# Designing a minibinder against a ribonuclease P protein

The starting design was a 63-residue minibinder that found no well-defined resting place on its target, the protein component of ribonuclease P from Flavihumibacter.

Target sequence: MINSLRKSERLKHRKKIDELFKNGKSFTIHPLRIYYKVEMLGPVLTTQPGNANVLEQKSGILTGVGVSKRHFRKAVDRIRIKRLLRESYRTQKHGLTGLVDSLQIRVDLFLIYTGRELPGLDICEKATGQSLEKLQRLLSEKP

Starting binder: DDDGGMNFFFFKFEDDDGNAHYFIILYDGDKVDIYTYIAPASDEEAQSDFIAKFMKEVFDYNF

The two are predicted to dock like this:
Amino acid sequence: MINSLRKSERLKHRKKIDELFKNGKSFTIHPLRIYYKVEMLGPVLTTQPGNANVLEQKSGILTGVGVSKRHFRKAVDRIRIKRLLRESYRTQKHGLTGLVDSLQIRVDLFLIYTGRELPGLDICEKATGQSLEKLQRLLSEKP
Amino acid sequence: DDDGGMNFFFFKFEDDDGNAHYFIILYDGDKVDIYTYIAPASDEEAQSDFIAKFMKEVFDYNF
Repeated sequence: MINSLRKSERLKHRKKIDELFKNGKSFTIHPLRIYYKVEMLGPVLTTQPGNANVLEQKSGILTGVGVSKRHFRKAVDRIRIKRLLRESYRTQKHGLTGLVDSLQIRVDLFLIYTGRELPGLDICEKATGQSLEKLQRLLSEKP
Repeated sequence: DDDGGMNFFFFKFEDDDGNAHYFIILYDGDKVDIYTYIAPASDEEAQSDFIAKFMKEVFDYNF
């Protein structure tokens, strides 16, 4: 059943990507652009035959990072920027994760570095921290 | 919006010949680029493939 599981997981990823593009929200905390999509965990709709395979939706955050290839033509620079963004997120995500869990929602998050200069860790940490604080405020007002 | 930031917009339509036309408009604070793709409307994977390719090629994003 490996092909079935991989196919099912593939379709799920595609739907999340489509949803982010169609229905995602965004804001800017320079030098980052933040895209996000909130999904409420719904009640189990039915217990019909075969319902044991109904999706188990857990609260949580799926996070991706990106960098403009137009601004950074060298792959080594893009890898470094993405690493800095991932590290900045990893060290500061706990408040948002706690909120997402308490609200019982799922968040898809995409961080894009849009600056034109190579950043240091300090810039990435500051912008990521401010972005996560803003997202927490937005989710607290209207999940 | 004039915040100088980068943004993108996605849309799709189907033509009378049964093909789907997909568009992403990218504004990078300076230039507007338009990315397009056409595939049969029956191709259930075309939209996701187009978007995934755009994200990888433009934003170096891995799914």

All structures and outcomes here came from computational prediction, and none was confirmed by experiment. Each candidate carried substitutions in the binder and was compared with the parent sequence, the best design up to that point.

## D60Q

Asp60, in the binder's fourth strand, had no assignable contacts. Following D60Q, predicted binding was reduced. The pose remained uncertain, leaving the loss unexplained, and Asp60 stayed.

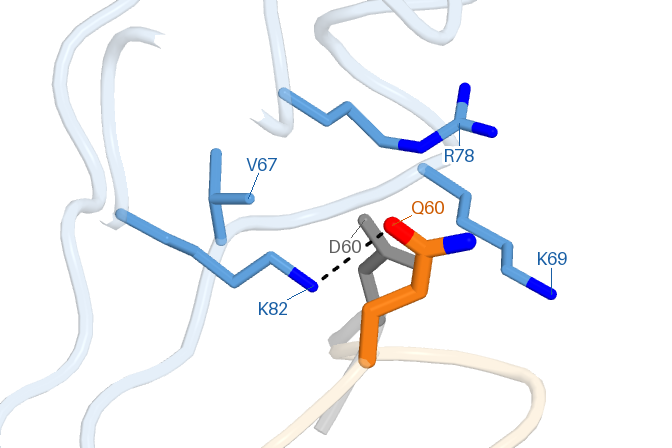
D60Q near target Val67, Lys69, Arg78 and Lys82, with the old side chain gray, the new one orange and target residues blue. Throughout, dashed lines are the polar contacts of just the one model drawn; only those that persist from model to model count as bonds in the text.

## Y37S

Tyr37, in the third strand, likewise had no known partner. Predicted binding strength for Y37S was higher than for the parent sequence, and it was carried forward. A defined pose emerged, although Ser37 made no stable target contact, suggesting an indirect benefit from removing the ring.

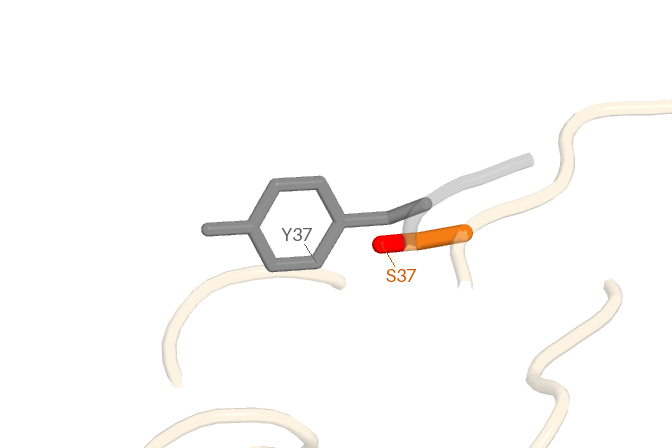
Y37S, with no target residue close enough to draw.

## V58N

Val58, in the binder's helix, formed a backbone-to-backbone hydrogen bond with target Lys69. On a first look, V58N seemed to hurt predicted binding. The pose became uncertain, which a backbone contact alone could not explain, and Val58 stayed.

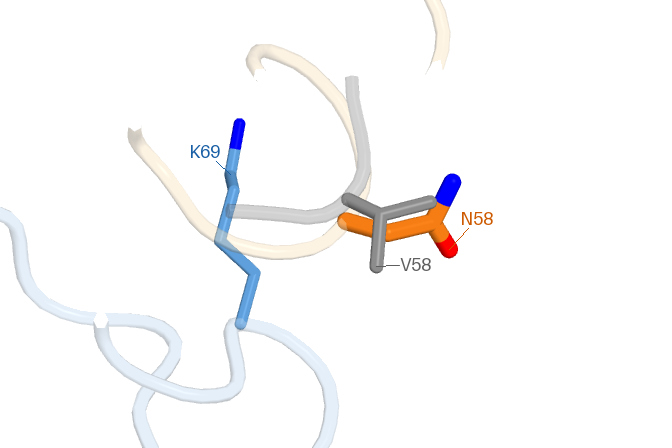
V58N beside target Lys69.

## I51M

Helix residue Ile51 rested against target Asp18 and Phe21. Owing to I51M, the modelled complex weakened. No reliable pose remained, perhaps because flexible methionine fitted less snugly than branched isoleucine, which was retained.

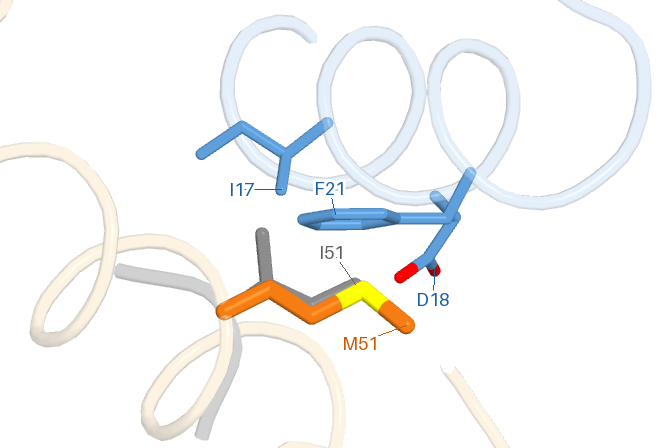
I51M beside target Ile17, Asp18 and Phe21.

## F9K

Phe9, in the first strand, had no lasting target contact. With F9K, predicted affinity rose, and this candidate became the parent sequence. Lys9 made no stable contact either, so the effect was probably indirect. Binder Leu26 now met target Arg70 and binder Asp28 hydrogen-bonded to target His71, while binder Asp28 and Asp30 lost bonds to target Arg116.

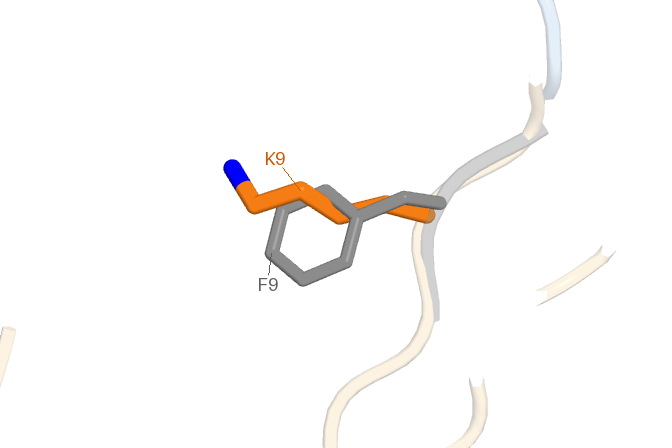
F9K, with no target residue within drawing range.

## I51F

Ile51 still lay against target Asp18 and Phe21. The I51F candidate performed far worse than the parent sequence in prediction and was dropped. It had no dependable pose. Together with methionine, this suggested that the site needed isoleucine's compact shape as well as its hydrophobicity.

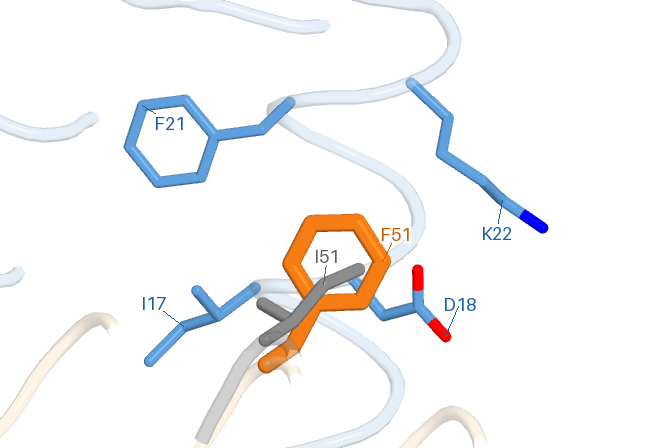
I51F beside target Ile17, Asp18, Phe21 and Lys22.

## N7G

Asn7, in the first strand, hydrogen-bonded to target Arg33 and Tyr35 and leaned on that arginine. Following N7G, predicted binding was enhanced, and the substitution was kept. Gly7 only grazed both residues, so the contacts did not explain the gain. Glycine may have let the strand settle more comfortably.

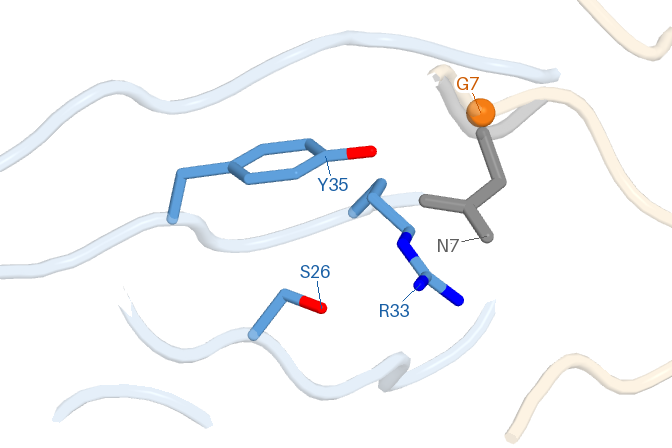
N7G near target Ser26, Arg33 and Tyr35.

## E57D

Helix residue Glu57 brushed target Lys69. Predicted binding strength for E57D was about level with the parent sequence, which stood. Asp57 was equally peripheral and kept the charge. Binder Phe59 gained a backbone bond to target Val67, and binder Asp60 packed against target Lys82, without evident benefit.

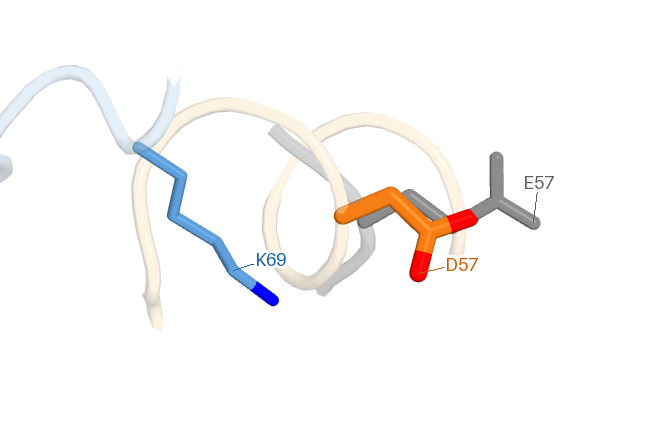
E57D beside target Lys69.

## Y27W and V58N

Tyr27, in the second strand, had no persistent target contact, and Val58 bonded through its backbone to target Lys69. Together, Y27W and V58N seemed to help predicted binding, and both were kept.

Trp27 lay against target Arg33, a favorable kind of pairing between ring and cation, and Asn58 preserved the backbone bond. Binder Asp60 and Asn62 gained backbone bonds to target Val67 and Val65, as in β-strand pairing, although binder Phe59 left target Phe110. V58N alone had hurt an earlier parent, so its effect apparently depended on context. Y27W was not tested alone.

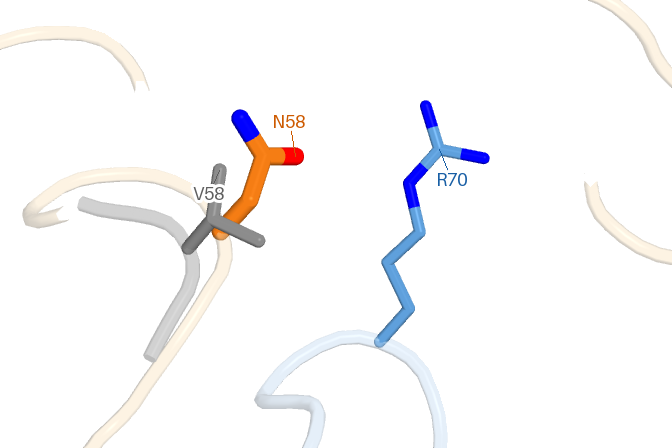
V58N beside target Arg70.

## D33L and D49G

Asp33, in the third strand, formed a salt bridge with target Arg70, and helix residue Asp49 formed one with target Arg14. Owing to D33L and D49G, the modelled complex weakened, and both aspartates stayed. Leu33 and Gly49 scarcely reached those arginines, and binder Leu26 and Tyr35 also lost target Arg70, though binder Asp28 bridged to it. Lost charge pairing was a likely cause, but neither substitution could be singled out.

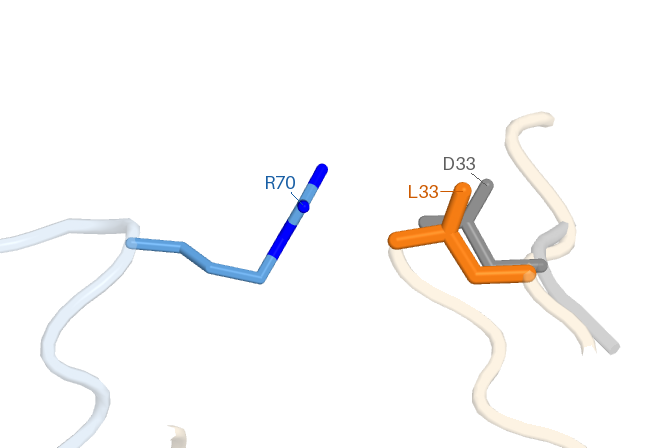
D33L beside target Arg70.

## F54V and N58W

In the helix, Phe54 packed against target Phe21, and Asn58 held the backbone bond to target Lys69. With F54V and N58W, predicted affinity fell sharply, and the pair was discarded. The pose became unreliable. Lost aromatic packing at 54, added bulk at 58, or both could have been responsible.

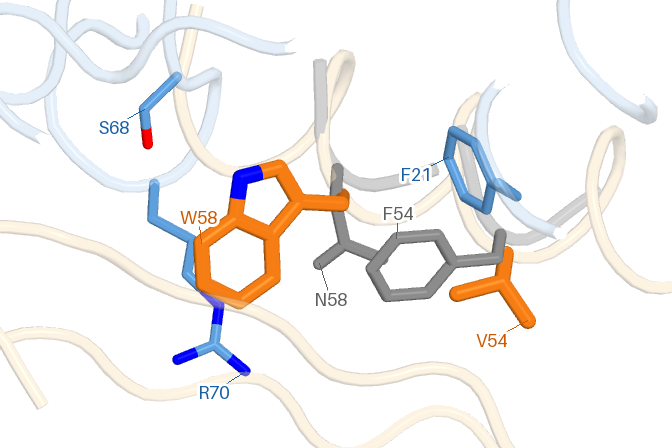
F54V and N58W laid onto the parent's pose, near target Phe21, Ser68 and Arg70.

## G5S

Loop residue Gly5 lightly touched target His30. The G5S candidate performed on par with the parent sequence in prediction and was not adopted. Ser5 skimmed target Thr28 instead, suggesting an edge position with little influence.

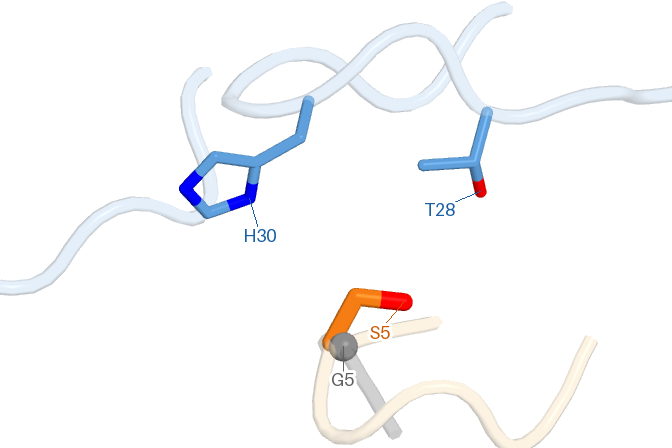
G5S near target Thr28 and His30.

## F63H

The terminal Phe63 nestled against target His13, Ile17, Leu62, Thr63 and Gly64, with a backbone bond to target Arg86. Following F63H, predicted binding was reduced, so Phe63 stayed. His63 only grazed target Thr63 and Gly64, and binder Asn62 lost its bond to target Lys82. The smaller, more polar ring probably suited this partly hydrophobic patch poorly.

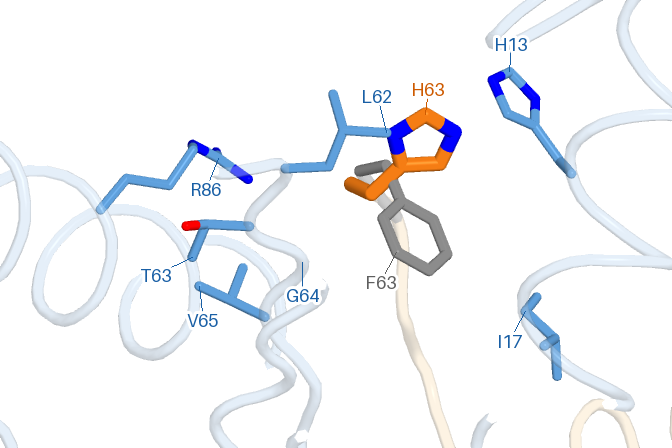
F63H among target His13, Ile17, Leu62, Thr63, Gly64, Val65 and Arg86.

## Y35F and D60E

Binder Tyr35, in the third strand, hydrogen-bonded to target Arg70. Asp60 paired with target Val67's backbone, touched target Lys69 and formed salt bridges with target Arg78 and Lys82. Predicted binding strength with Y35F and D60E was roughly level with the parent sequence, which stood.

Phe35 lacked the hydroxyl and hardly met the arginine, while Glu60 kept the backbone bond and salt bridges. With the earlier loss for neutral glutamine, this suggested that charge mattered more than length at 60, although the paired substitutions could have offset each other.

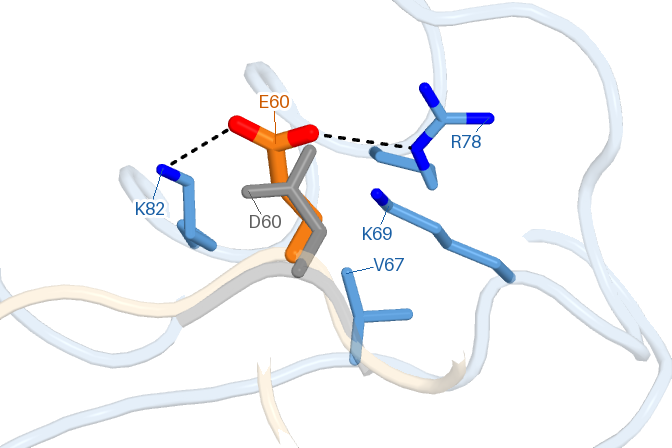
D60E beside target Val67, Lys69, Arg78 and Lys82.

## E45D and N62E

Helix residue Glu45 brushed target Arg14. Asn62, in the fourth strand, hydrogen-bonded to target Val65, Lys82 and Arg86. E45D with N62E seemed neutral for predicted binding, and neither was kept. Asp45 lost steady contact, while Glu62 retained the backbone bond to target Val65 and formed salt bridges with both basic residues. These may simply have replaced hydrogen bonds of similar value.

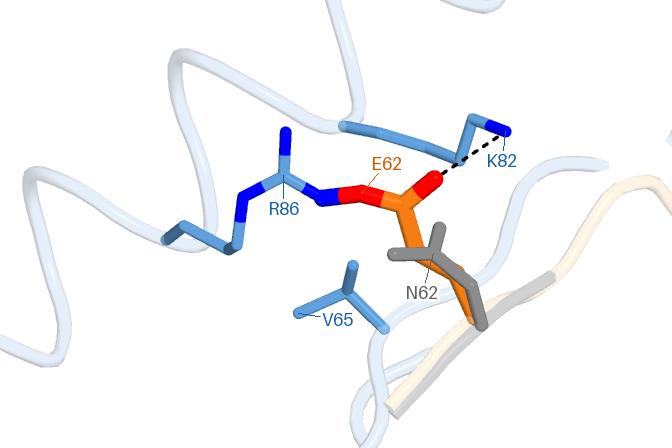
N62E beside target Val65, Lys82 and Arg86.

## A41L and K56R

Loop residue Ala41 had no stable target contact, and helix residue Lys56 made a backbone hydrogen bond to target Lys69. Owing to A41L and K56R, the modelled complex strengthened, and both joined the parent sequence. Neither changed its own contacts, but binder Gln47, Tyr61 and Phe63 gained packing against target Lys22, Phe21 and Leu20, respectively. The pair may have seated the binder better against that target helix.

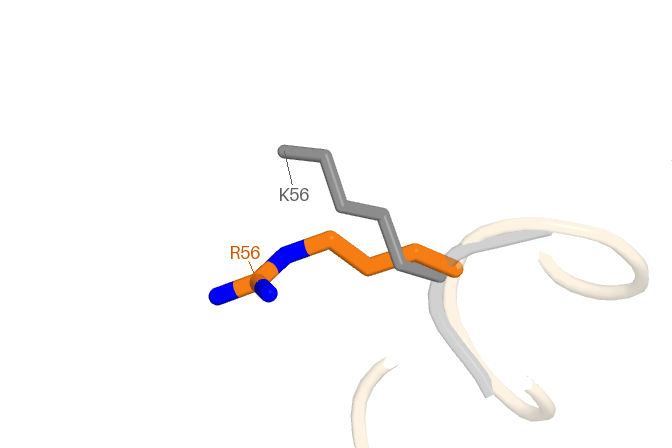
K56R, with no target residue near enough to show.

## F8L

Phe8, in the first strand, packed against target Phe21 and Tyr35, and its backbone hydrogen-bonded to that tyrosine. With F8L, predicted affinity fell steeply, and Phe8 stayed. Leu8 kept the bond and the phenylalanine contact but lost packing against the tyrosine. Binder Ile51 and Tyr61 also left target Phe21, despite new contacts elsewhere. A broad aromatic ring probably helped organize this cluster.

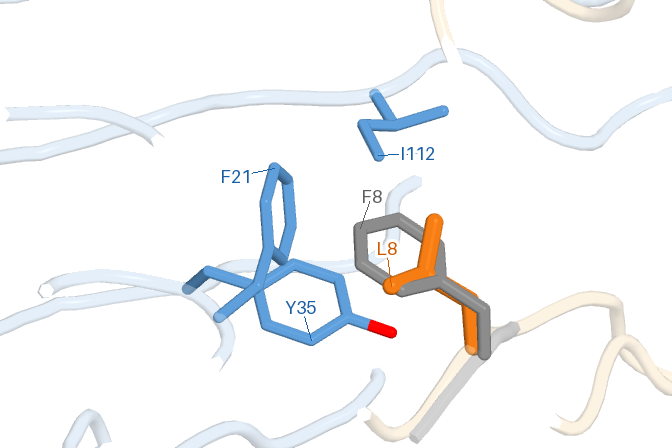
F8L beside target Phe21, Tyr35 and Ile112.

## F10D

Phe10, on the same strand, lay against target Lys22. The F10D candidate performed far worse than the parent sequence in prediction and was set aside. Asp10 formed no salt bridge with the lysine and met target Phe21, which binder Tyr61 and Phe63 lost. A charge beside this hydrophobic patch was probably costly.

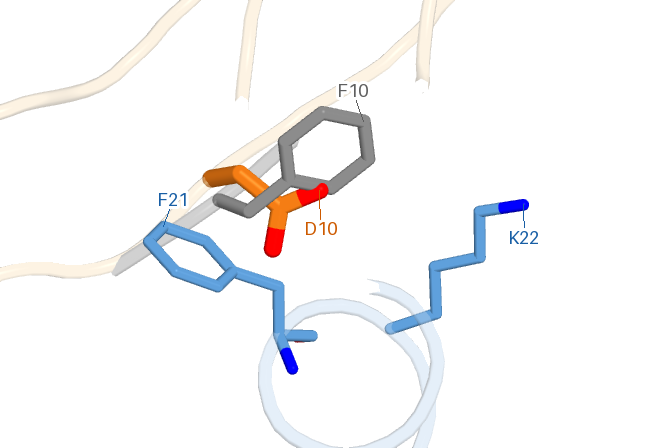
F10D beside target Phe21 and Lys22.

## F10P

Phe10 again started against target Lys22. Following F10P, predicted binding was reduced, and Phe10 stayed. Pro10 also shifted to target Phe21, while binder Gln47, Tyr61 and Phe63 lost their contacts with target Lys22, Phe21 and Leu20. Both replacements suggested that the ring supported the surrounding packing, with nonpolar proline less disruptive than aspartate.

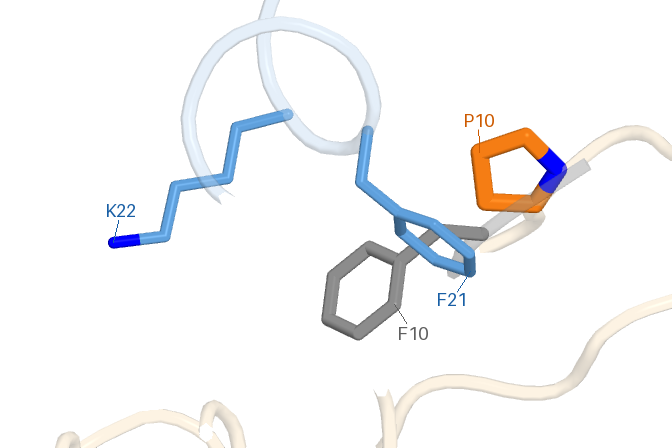
F10P beside target Phe21 and Lys22.

## The resulting design

The best design carried N7G, F9K, Y27W, Y37S, A41L, K56R and V58N. Its predicted binding was far better than the start's, with a confidently modelled interface.

Final binder: DDDGGMGFKFFKFEDDDGNAHYFIILWDGDKVDIYTSIAPLSDEEAQSDFIAKFMRENFDYNF

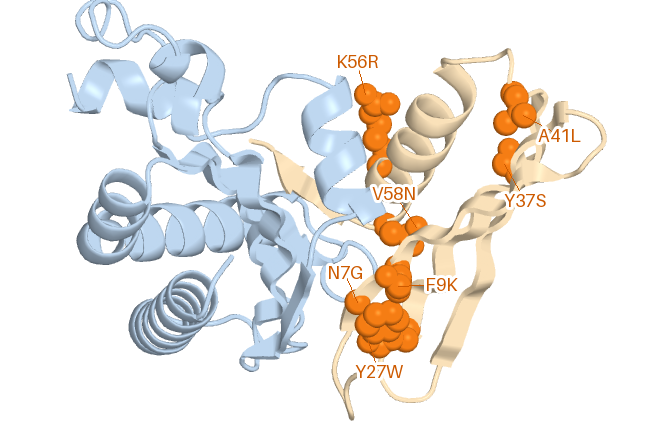
The final complex, with the target pale blue, the binder pale orange and side chains that differ from the start as orange spheres.

## What this target wants from a binder

The predictions favored a hydrophobic cluster around target Phe21, supplied by binder Phe8, Ile51, Met55, Tyr61 and Phe63, with binder Phe10 against target Lys22. Phenylalanine was preferred at 8, 10 and 63, and isoleucine at 51.

They also favored a binder strand pairing with the backbone of target Val65 and Val67, and acidic side chains facing the basic surroundings. Binder Asp60 met target Arg78 and Lys82, binder Asp33 met target Arg70, and binder Asp49 met target Arg14. Binder Trp27 offered a ring to target Arg33. Conservative changes at binder positions 5 and 57 mattered little, whereas several gains came from positions with little direct contact.

The predictions argued against shrinking or adding polarity to the cluster's aromatic residues, lengthening or enlarging Ile51, and stripping away the acids that paired with target arginines and lysines.